The target is a DUF4258 domain-containing protein from Methylomonas.

Target sequence: MTDSDALKILRECVADDGRVFFSKHAIERMIQRKITRPQVLLCLEKGKITESPCRDPKGDWRCTIEHYTAGSIVTVAVAIKHNNNGERTVIVTVF

Starting minibinder: NKKKKKKKYENLGFNKADKLAVLILKASASSLTRIKRAFNRYFKDIDVESLDEDDLFKLLMERQSDIINKPSKYDGLEKDVSRIASQ

The two are predicted to dock like this:
């Protein structure tokens, strides 16, 4: 999976609320840091990959995206899951 | 003091499935048991009461699209879980 392939999948998932899921760790970090769902989605939509897709131990494609806006950087680590119903994006953590 | 954890995270733009995830995350053991019973009223094809917390999160991830896109069927779930969590 190339960076371009991953970005295309992420942007397709962002267009559909039901295809982006926040892990327990991501929720905790968002609450603690006051990072919003729109900020995370904007990072996936307009950000750049800073860690290229690789397989994780669960067999999912893992990558990291950053987006700079309004004087701050939002960094999002994701896992891309594929099944018979298509791709879903799990937000693993945010910075 | 603020007892409304829901209000704190609602400023973060969470959707209904995210709110359910937060409520499960913050639940006491007794609340979690009641939350699972509420889930079973809406997902009768699964024995939700037998699931641990991680499996409940997995179920939520797998059913998130239905929860969001079928509000006539699932809006009661978020309301029921919110009521349990506030007790």
């Amino acid at each position: 999976m190339t960076d371009s392939d991953a970005l295309k999948i992420l942007r397709e998932c962002v267009a559909d609320d039901g295809r982006v899921f926040f892990s327990k760790h991501a929720i905790e970090r968002m609450i603690q840091r006051k990072i919003t769902r729109p900020q995370v989605l904007l990072c996936l939509e307009k950000g750049k990959i800073t860690e290229s897709p690789c397989r994780d131990p669960k067999g999912d494609w893992r990558c990291t995206i950053e987006h700079y806006t309004a004087g701050s950087i939002v960094t999002v680590a994701v896992a891309i899951k594929h099944n018979n119903n298509g791709e879903r994006t799990v937000i693993v953590t945010v910075f | 003091n603020k007892k409304k954890k829901k209000k704190k995270y609602e400023n973060l733009g969470f959707n209904k499935a995210d709110k359910l995830a937060v409520l499960i995350l913050k639940a006491s053991a007794s609340s979690l048991t009641r939350i699972k019973r509420a889930f079973n009223r809406y997902f009768k094809d699964i024995d939700v009461e037998s699931l641990d917390e991680d499996d409940l999160f997995k179920l939520l991830m797998e059913r998130q699209s239905d929860i969001i896109n079928k509000p006539s069927k699932y809006d009661g779930l978020e309301k029921d879980v919110s009521r349990i969590a506030s007790q």

Every structure and outcome here is a computed prediction, and none comes from a measurement.

The first variant edits the binder with L12F and F14L, and is predicted to bind far worse than the start, our initial template. In the template's loop, L12 rests against target I31, K34 and T36, while F14 covers target M30. Swapping them leaves no reliable bound arrangement, suggesting that shape matters as well as greasiness.

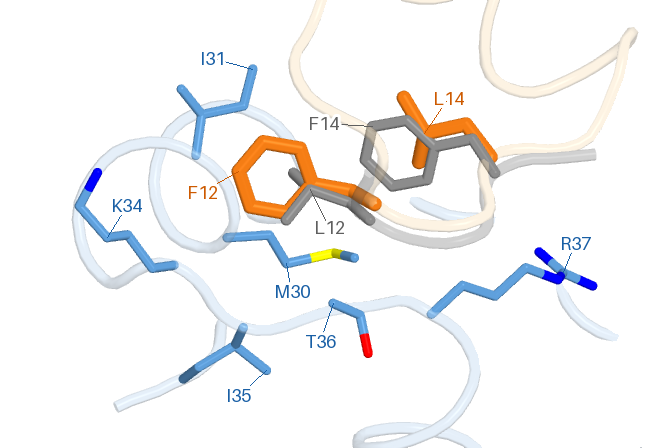
L12F and F14L near target M30, I31, K34 and T36, with old side chains gray, new ones orange and target residues blue. Here and below, any dashes link polar atoms that lie close in one sampled model; only those that persist from model to model count as bonds in the text.

With N15Q and L25N, the binder is predicted to bind worse. Its Q15 reaches target R37, and in helix 2, N25 replaces leucine's packing on target K24 and E28 with hydrogen bonds. These may not repay the cost of shedding water, and binder Y9 also loses target I31.

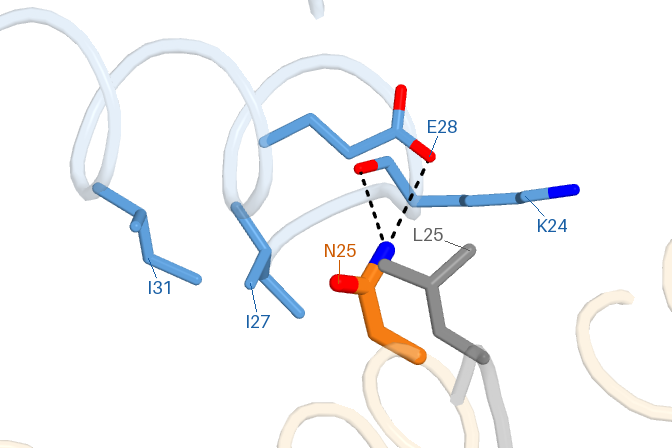
L25N beside target K24, I27, E28 and I31.

L12Q with L25V is also predicted to bind worse. Polar Q12 gives up leucine's packing and its backbone hydrogen bond to target R37, while the shorter V25 touches target I27 instead of K24 and E28. Either edit could be responsible.

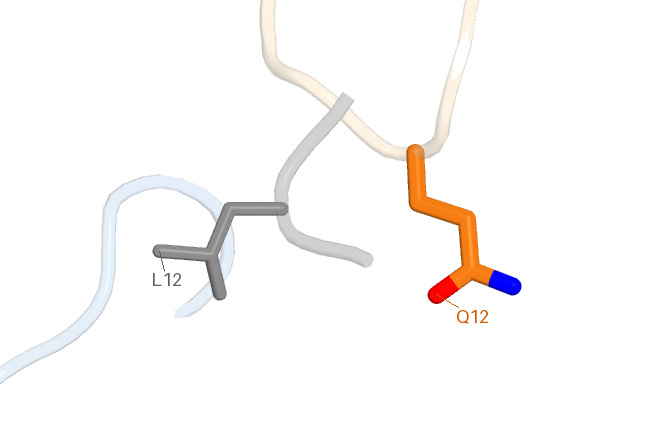
L12Q, with the old binder overlaid on the new pose.

The variant carrying L12H and F14H is predicted to bind far worse. No dependable complex emerges, but histidines are plausibly too polar to replace the loop's hydrophobic cover over target M30 and I31.

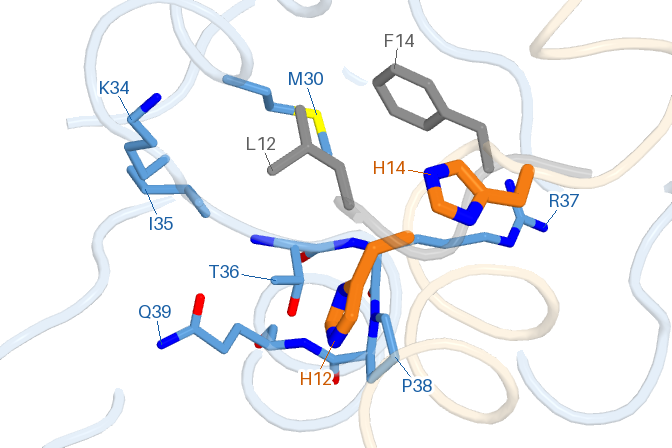
L12H and F14H, overlaid on the earlier pose near target M30, K34, T36 and R37.

D18E and A21R, both in helix 2, give a variant predicted to bind better. The longer E18 keeps aspartate's contact with target F22 and salt bridge to target R37, and now also packs against that arginine. Where alanine only grazed target I27, R21 hydrogen-bonds to the backbone of target F22. Extra reach may help at both positions, and this becomes the template.

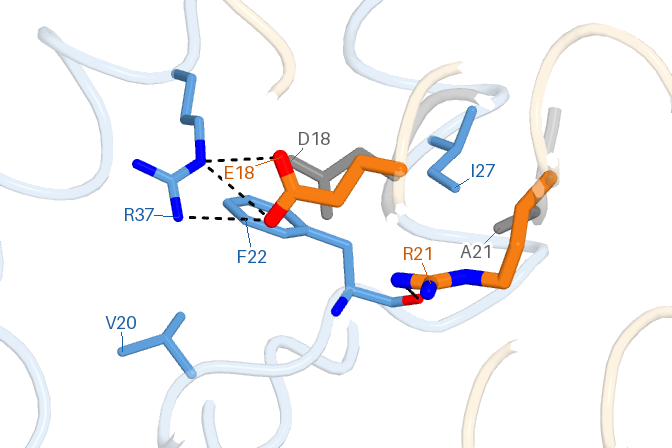
D18E and A21R with target V20, F22, I27 and R37.

Adding A17S, S65R and E78L yields a design predicted to bind better again. In helix 4, serine hardly reached target G18, whereas R65 lies against it and forms a salt bridge with target D16. That is the likeliest explanation, since the other edited positions make no lasting contact, though it is not tested alone. All three edits join the template.

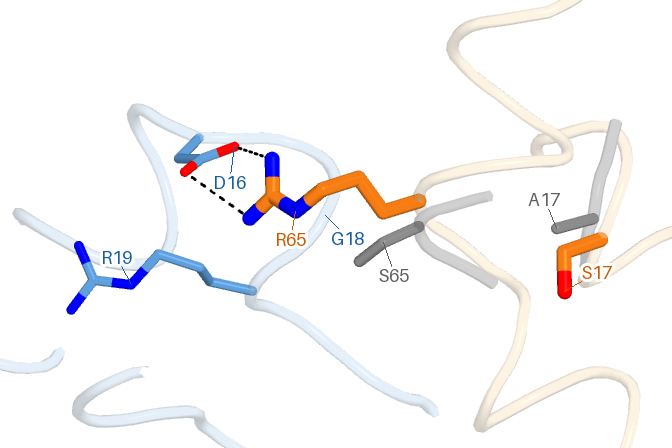
S65R and A17S, shown with target D16, G18 and R19.

Next come F14M and K70H, a pair predicted to bind far worse. The binder's F14 ring sat against target I27 and M30, but flexible methionine only brushes target M30 and R37, and binder L12 loses target K34. Position 70 is outside the interface, so suspicion falls on the missing ring.

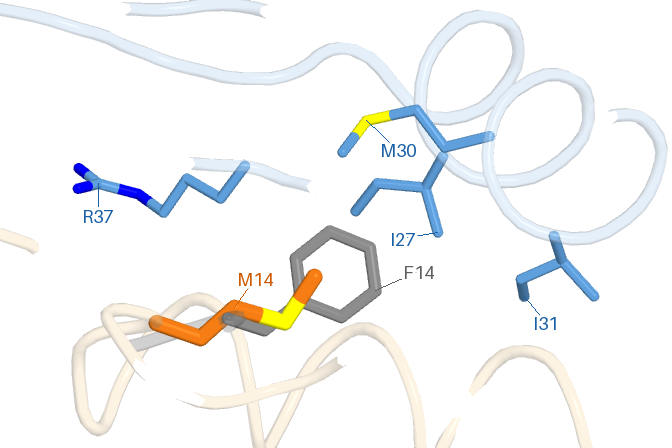
F14M among target I27, M30, I31 and R37.

F14V with L25R is likewise predicted to bind far worse. The binder cannot be placed with confidence. Valine may be too short to fill in for F14, and arginine puts a positive charge where L25 met the target's positive K24.

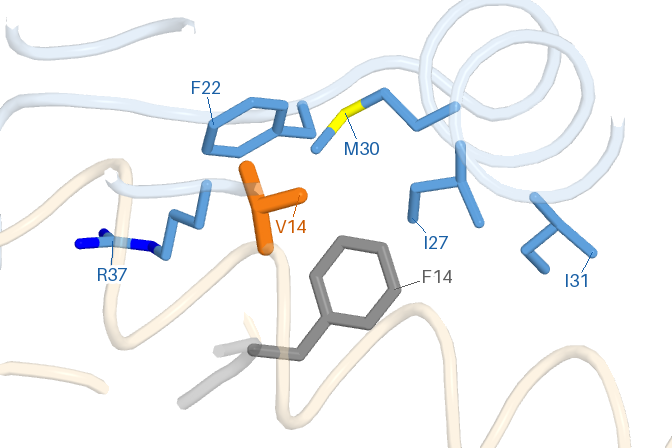
F14V, overlaid on the earlier pose near target F22, I27 and M30.

After K19R and S82E, predicted binding is about the same. Neither position, in helices 2 and 5, steadily engages the target before or after, and the template stays as it is.

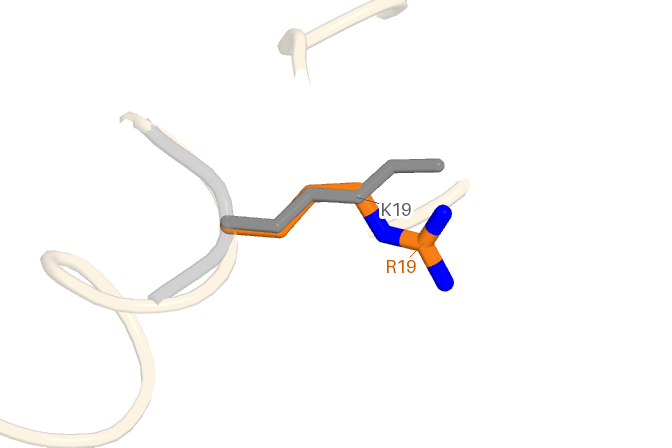
K19R on the binder.

The combination of M61Q and Q64H is predicted to bind far worse. In helix 4, M61 leaned on target F21, which the more polar Q61 scarcely touches. H64 keeps contact with that ring, but its hydrogen bond goes to the backbone of target D17 instead of V20. Both lost packing and the redirected bond could contribute.

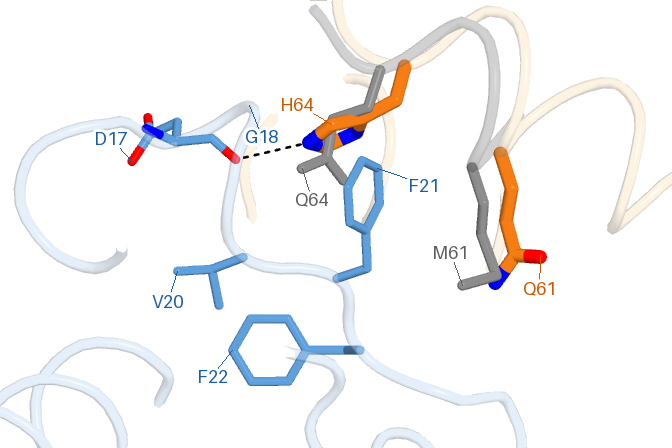
Q64H and M61Q beside target D17, G18, V20 and F21.

A variant with E18D, R34L and K58E is predicted to bind far worse. Binder D18 retains the salt bridge to target R37 but stops packing against target F22 and R37, and binder R21 loses its hydrogen bond. With the other two positions making no steady contact, the result suggests that position 18 needs length as well as charge.

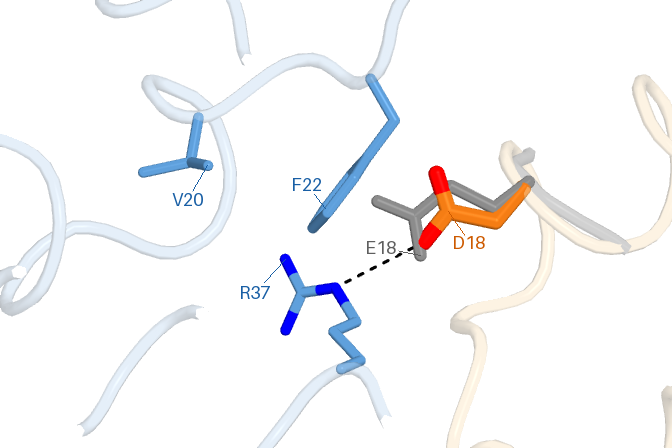
E18D with target V20, F22 and R37.

Making L12Q, R21A and R65L together leaves the binder predicted to bind worse. Q12 lets go of target I31, K34 and T36, A21 lacks arginine's bond to target F22, and L65 cannot pair with target D16. Each edit removes something, so their shares are unclear.

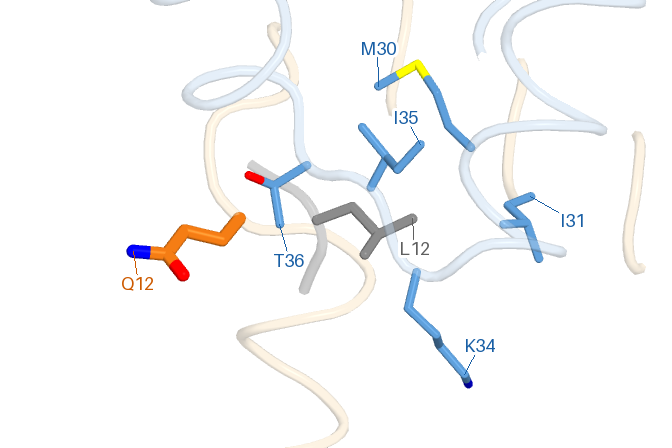
L12Q near target M30, I31, K34 and T36.

The L12K, S50K and R65E variant is predicted to bind far worse. Lysine at 12 loses leucine's packing and backbone bond, while position 50 stays clear of the target. E65 forfeits the salt bridge to target D16 and may be repelled by that acid.

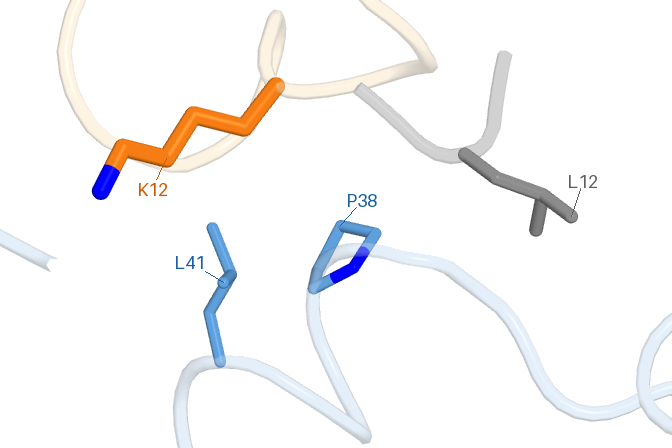
L12K near target P38 and L41, with the old binder overlaid on the new pose.

R21Y plus Q64L is predicted to bind far worse too. Both new side chains find packing, Y21 on target K24 and I27, and L64 on target F21. However, the hydrogen bonds to the target's backbone at F22 and V20 disappear. This strand seems to favor partners for its polar backbone groups over greasy contact alone.

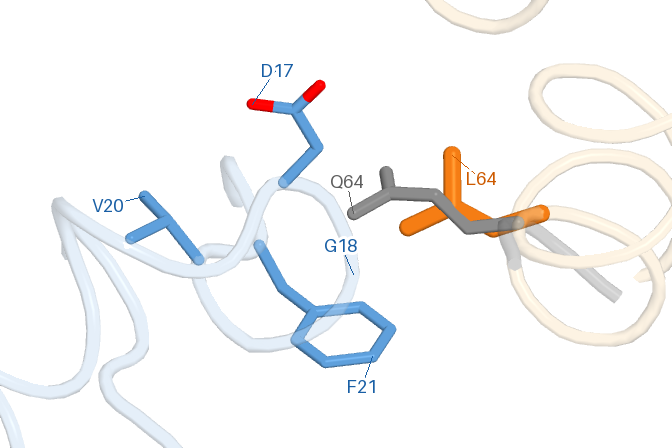
Q64L beside target D17, G18, V20 and F21.

With L12N and V22Y, the design is predicted to bind far worse. N12 preserves the backbone bond to target R37 but loses leucine's packing, hinting that the bond alone is insufficient. Y22 still meets target I31, as valine did, though its bulk may carry a cost.

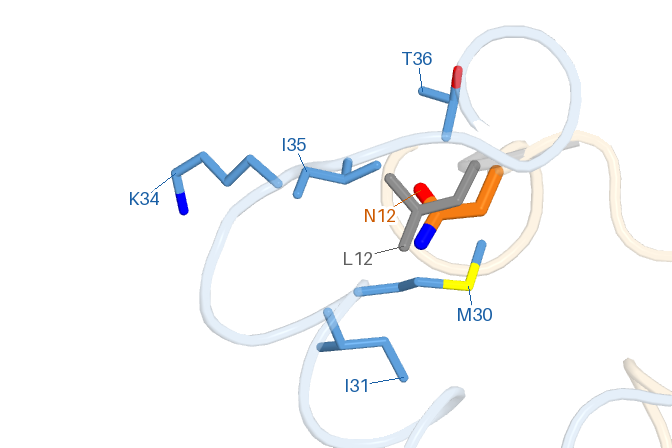
L12N with target M30, I31, K34 and T36.

E18A, E53Y and I68E produce a variant predicted to bind far worse. There is no trustworthy pose to inspect, but the edits remove the acids that paired with target R37 and K24, and add one where isoleucine touched target D17. All three look electrostatically unfavorable.

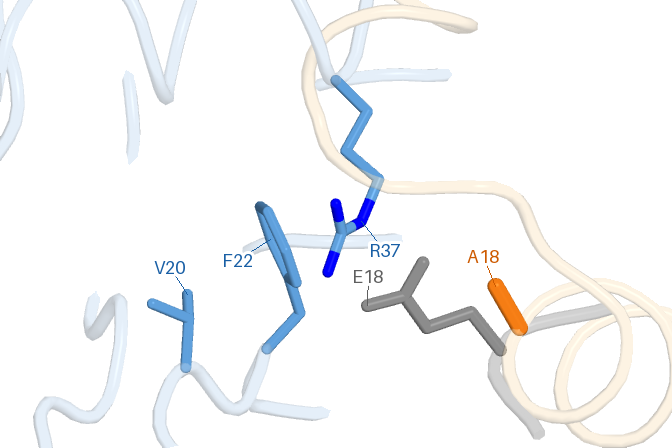
E18A, overlaid on the earlier pose near target V20, F22 and R37.

Combining E10Y, L12Q and E18Y gives another design predicted to bind far worse. Y18 spreads over target F22, I27, M30 and R37, but cannot form glutamate's salt bridge. The binder shifts, its Q12 comes away, its F14 leaves target I27 and M30, and its Y10 merely skims target P38. The new aromatic packing apparently cannot make up for these losses.

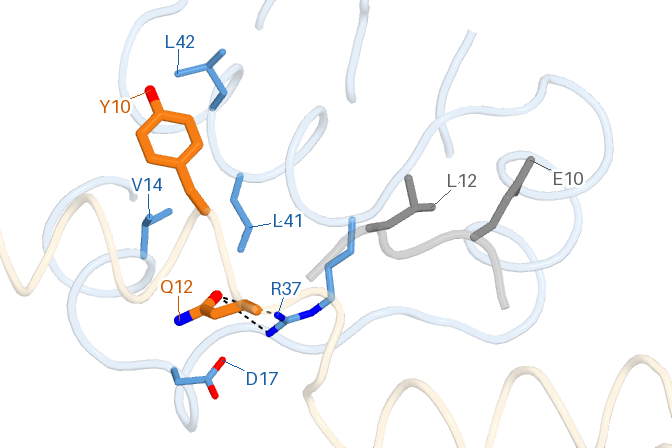
L12Q and E10Y near target D17, R37 and L41, with the old binder overlaid on the new pose.

The variant with K8L, D66E and S82E is predicted to bind better, and becomes the template. The contacts do not explain why. In helix 1, L8 only grazes target I31, where lysine had no steady partner, and neither glutamate engages the target. Binder F14 even loses its contact with target I27.

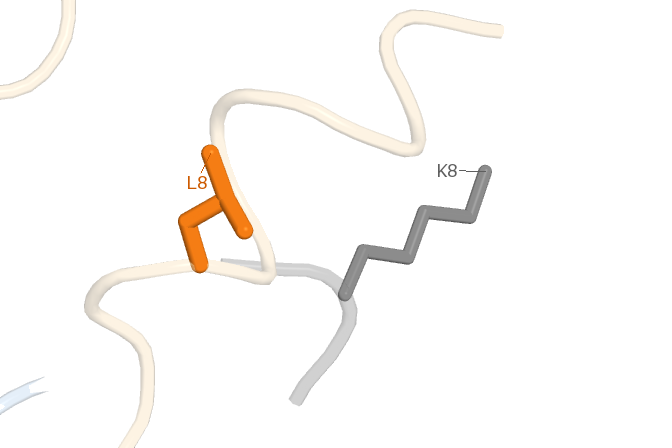
K8L, with the old binder overlaid on the new pose.

On that template, L8M, N15L and F57D give a binder predicted to bind far worse. No convincing complex forms. Positions 8 and 15 had only glancing contacts, but F57 in helix 4 covered target S23, K24 and I27, so trading its ring for a small acid is the most plausible cause.

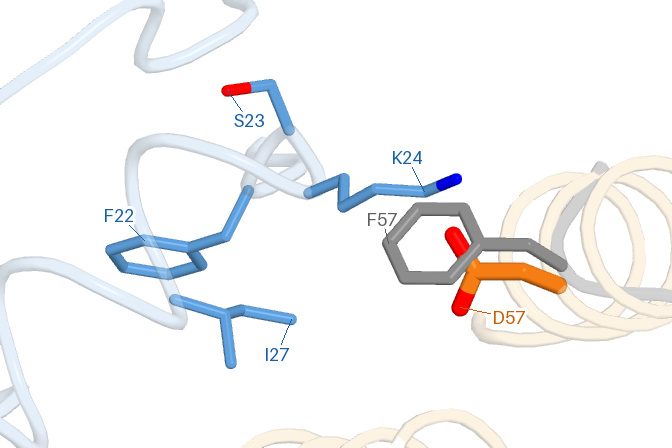
F57D, overlaid on the earlier pose near target F22, S23, K24 and I27.

The best design overall carries K8L, A17S, D18E, A21R, S65R, D66E, E78L and S82E, and is predicted to bind far better than the start.

Final sequence: NKKKKKKLYENLGFNKSEKLRVLILKASASSLTRIKRAFNRYFKDIDVESLDEDDLFKLLMERQREIINKPSKYDGLLKDVERIASQ

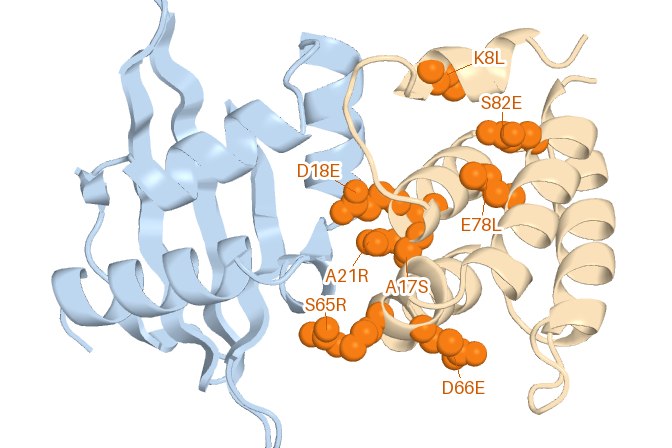
The final complex, with the target pale blue, the binder pale orange and side chains that differ from the start as orange spheres.

Against this target, the predictions favor well-fitted hydrophobic side chains. In the binder's loop, that means leucine at 12 for target I31, K34 and T36, and phenylalanine at 14 for target M30. Along the binder's helices, V22 meets target I31, L25 and F57 cover target K24 and I27, and M61 rests on target F21.

They also favor polar side chains with enough reach: glutamate at binder position 18 for target R37, arginine at 65 for target D16, and arginine at 21 and glutamine at 64 to hydrogen-bond with the target's strand backbone.

Because the edits come in groups, these individual preferences are inferences. Still, the predictions argue against making binder position 12 polar, removing the phenylalanines at 14 or 57, shortening or neutralizing the acid at 18, placing acids near target D16 and D17, or trading hydrogen bonds to the target's backbone for hydrophobic bulk.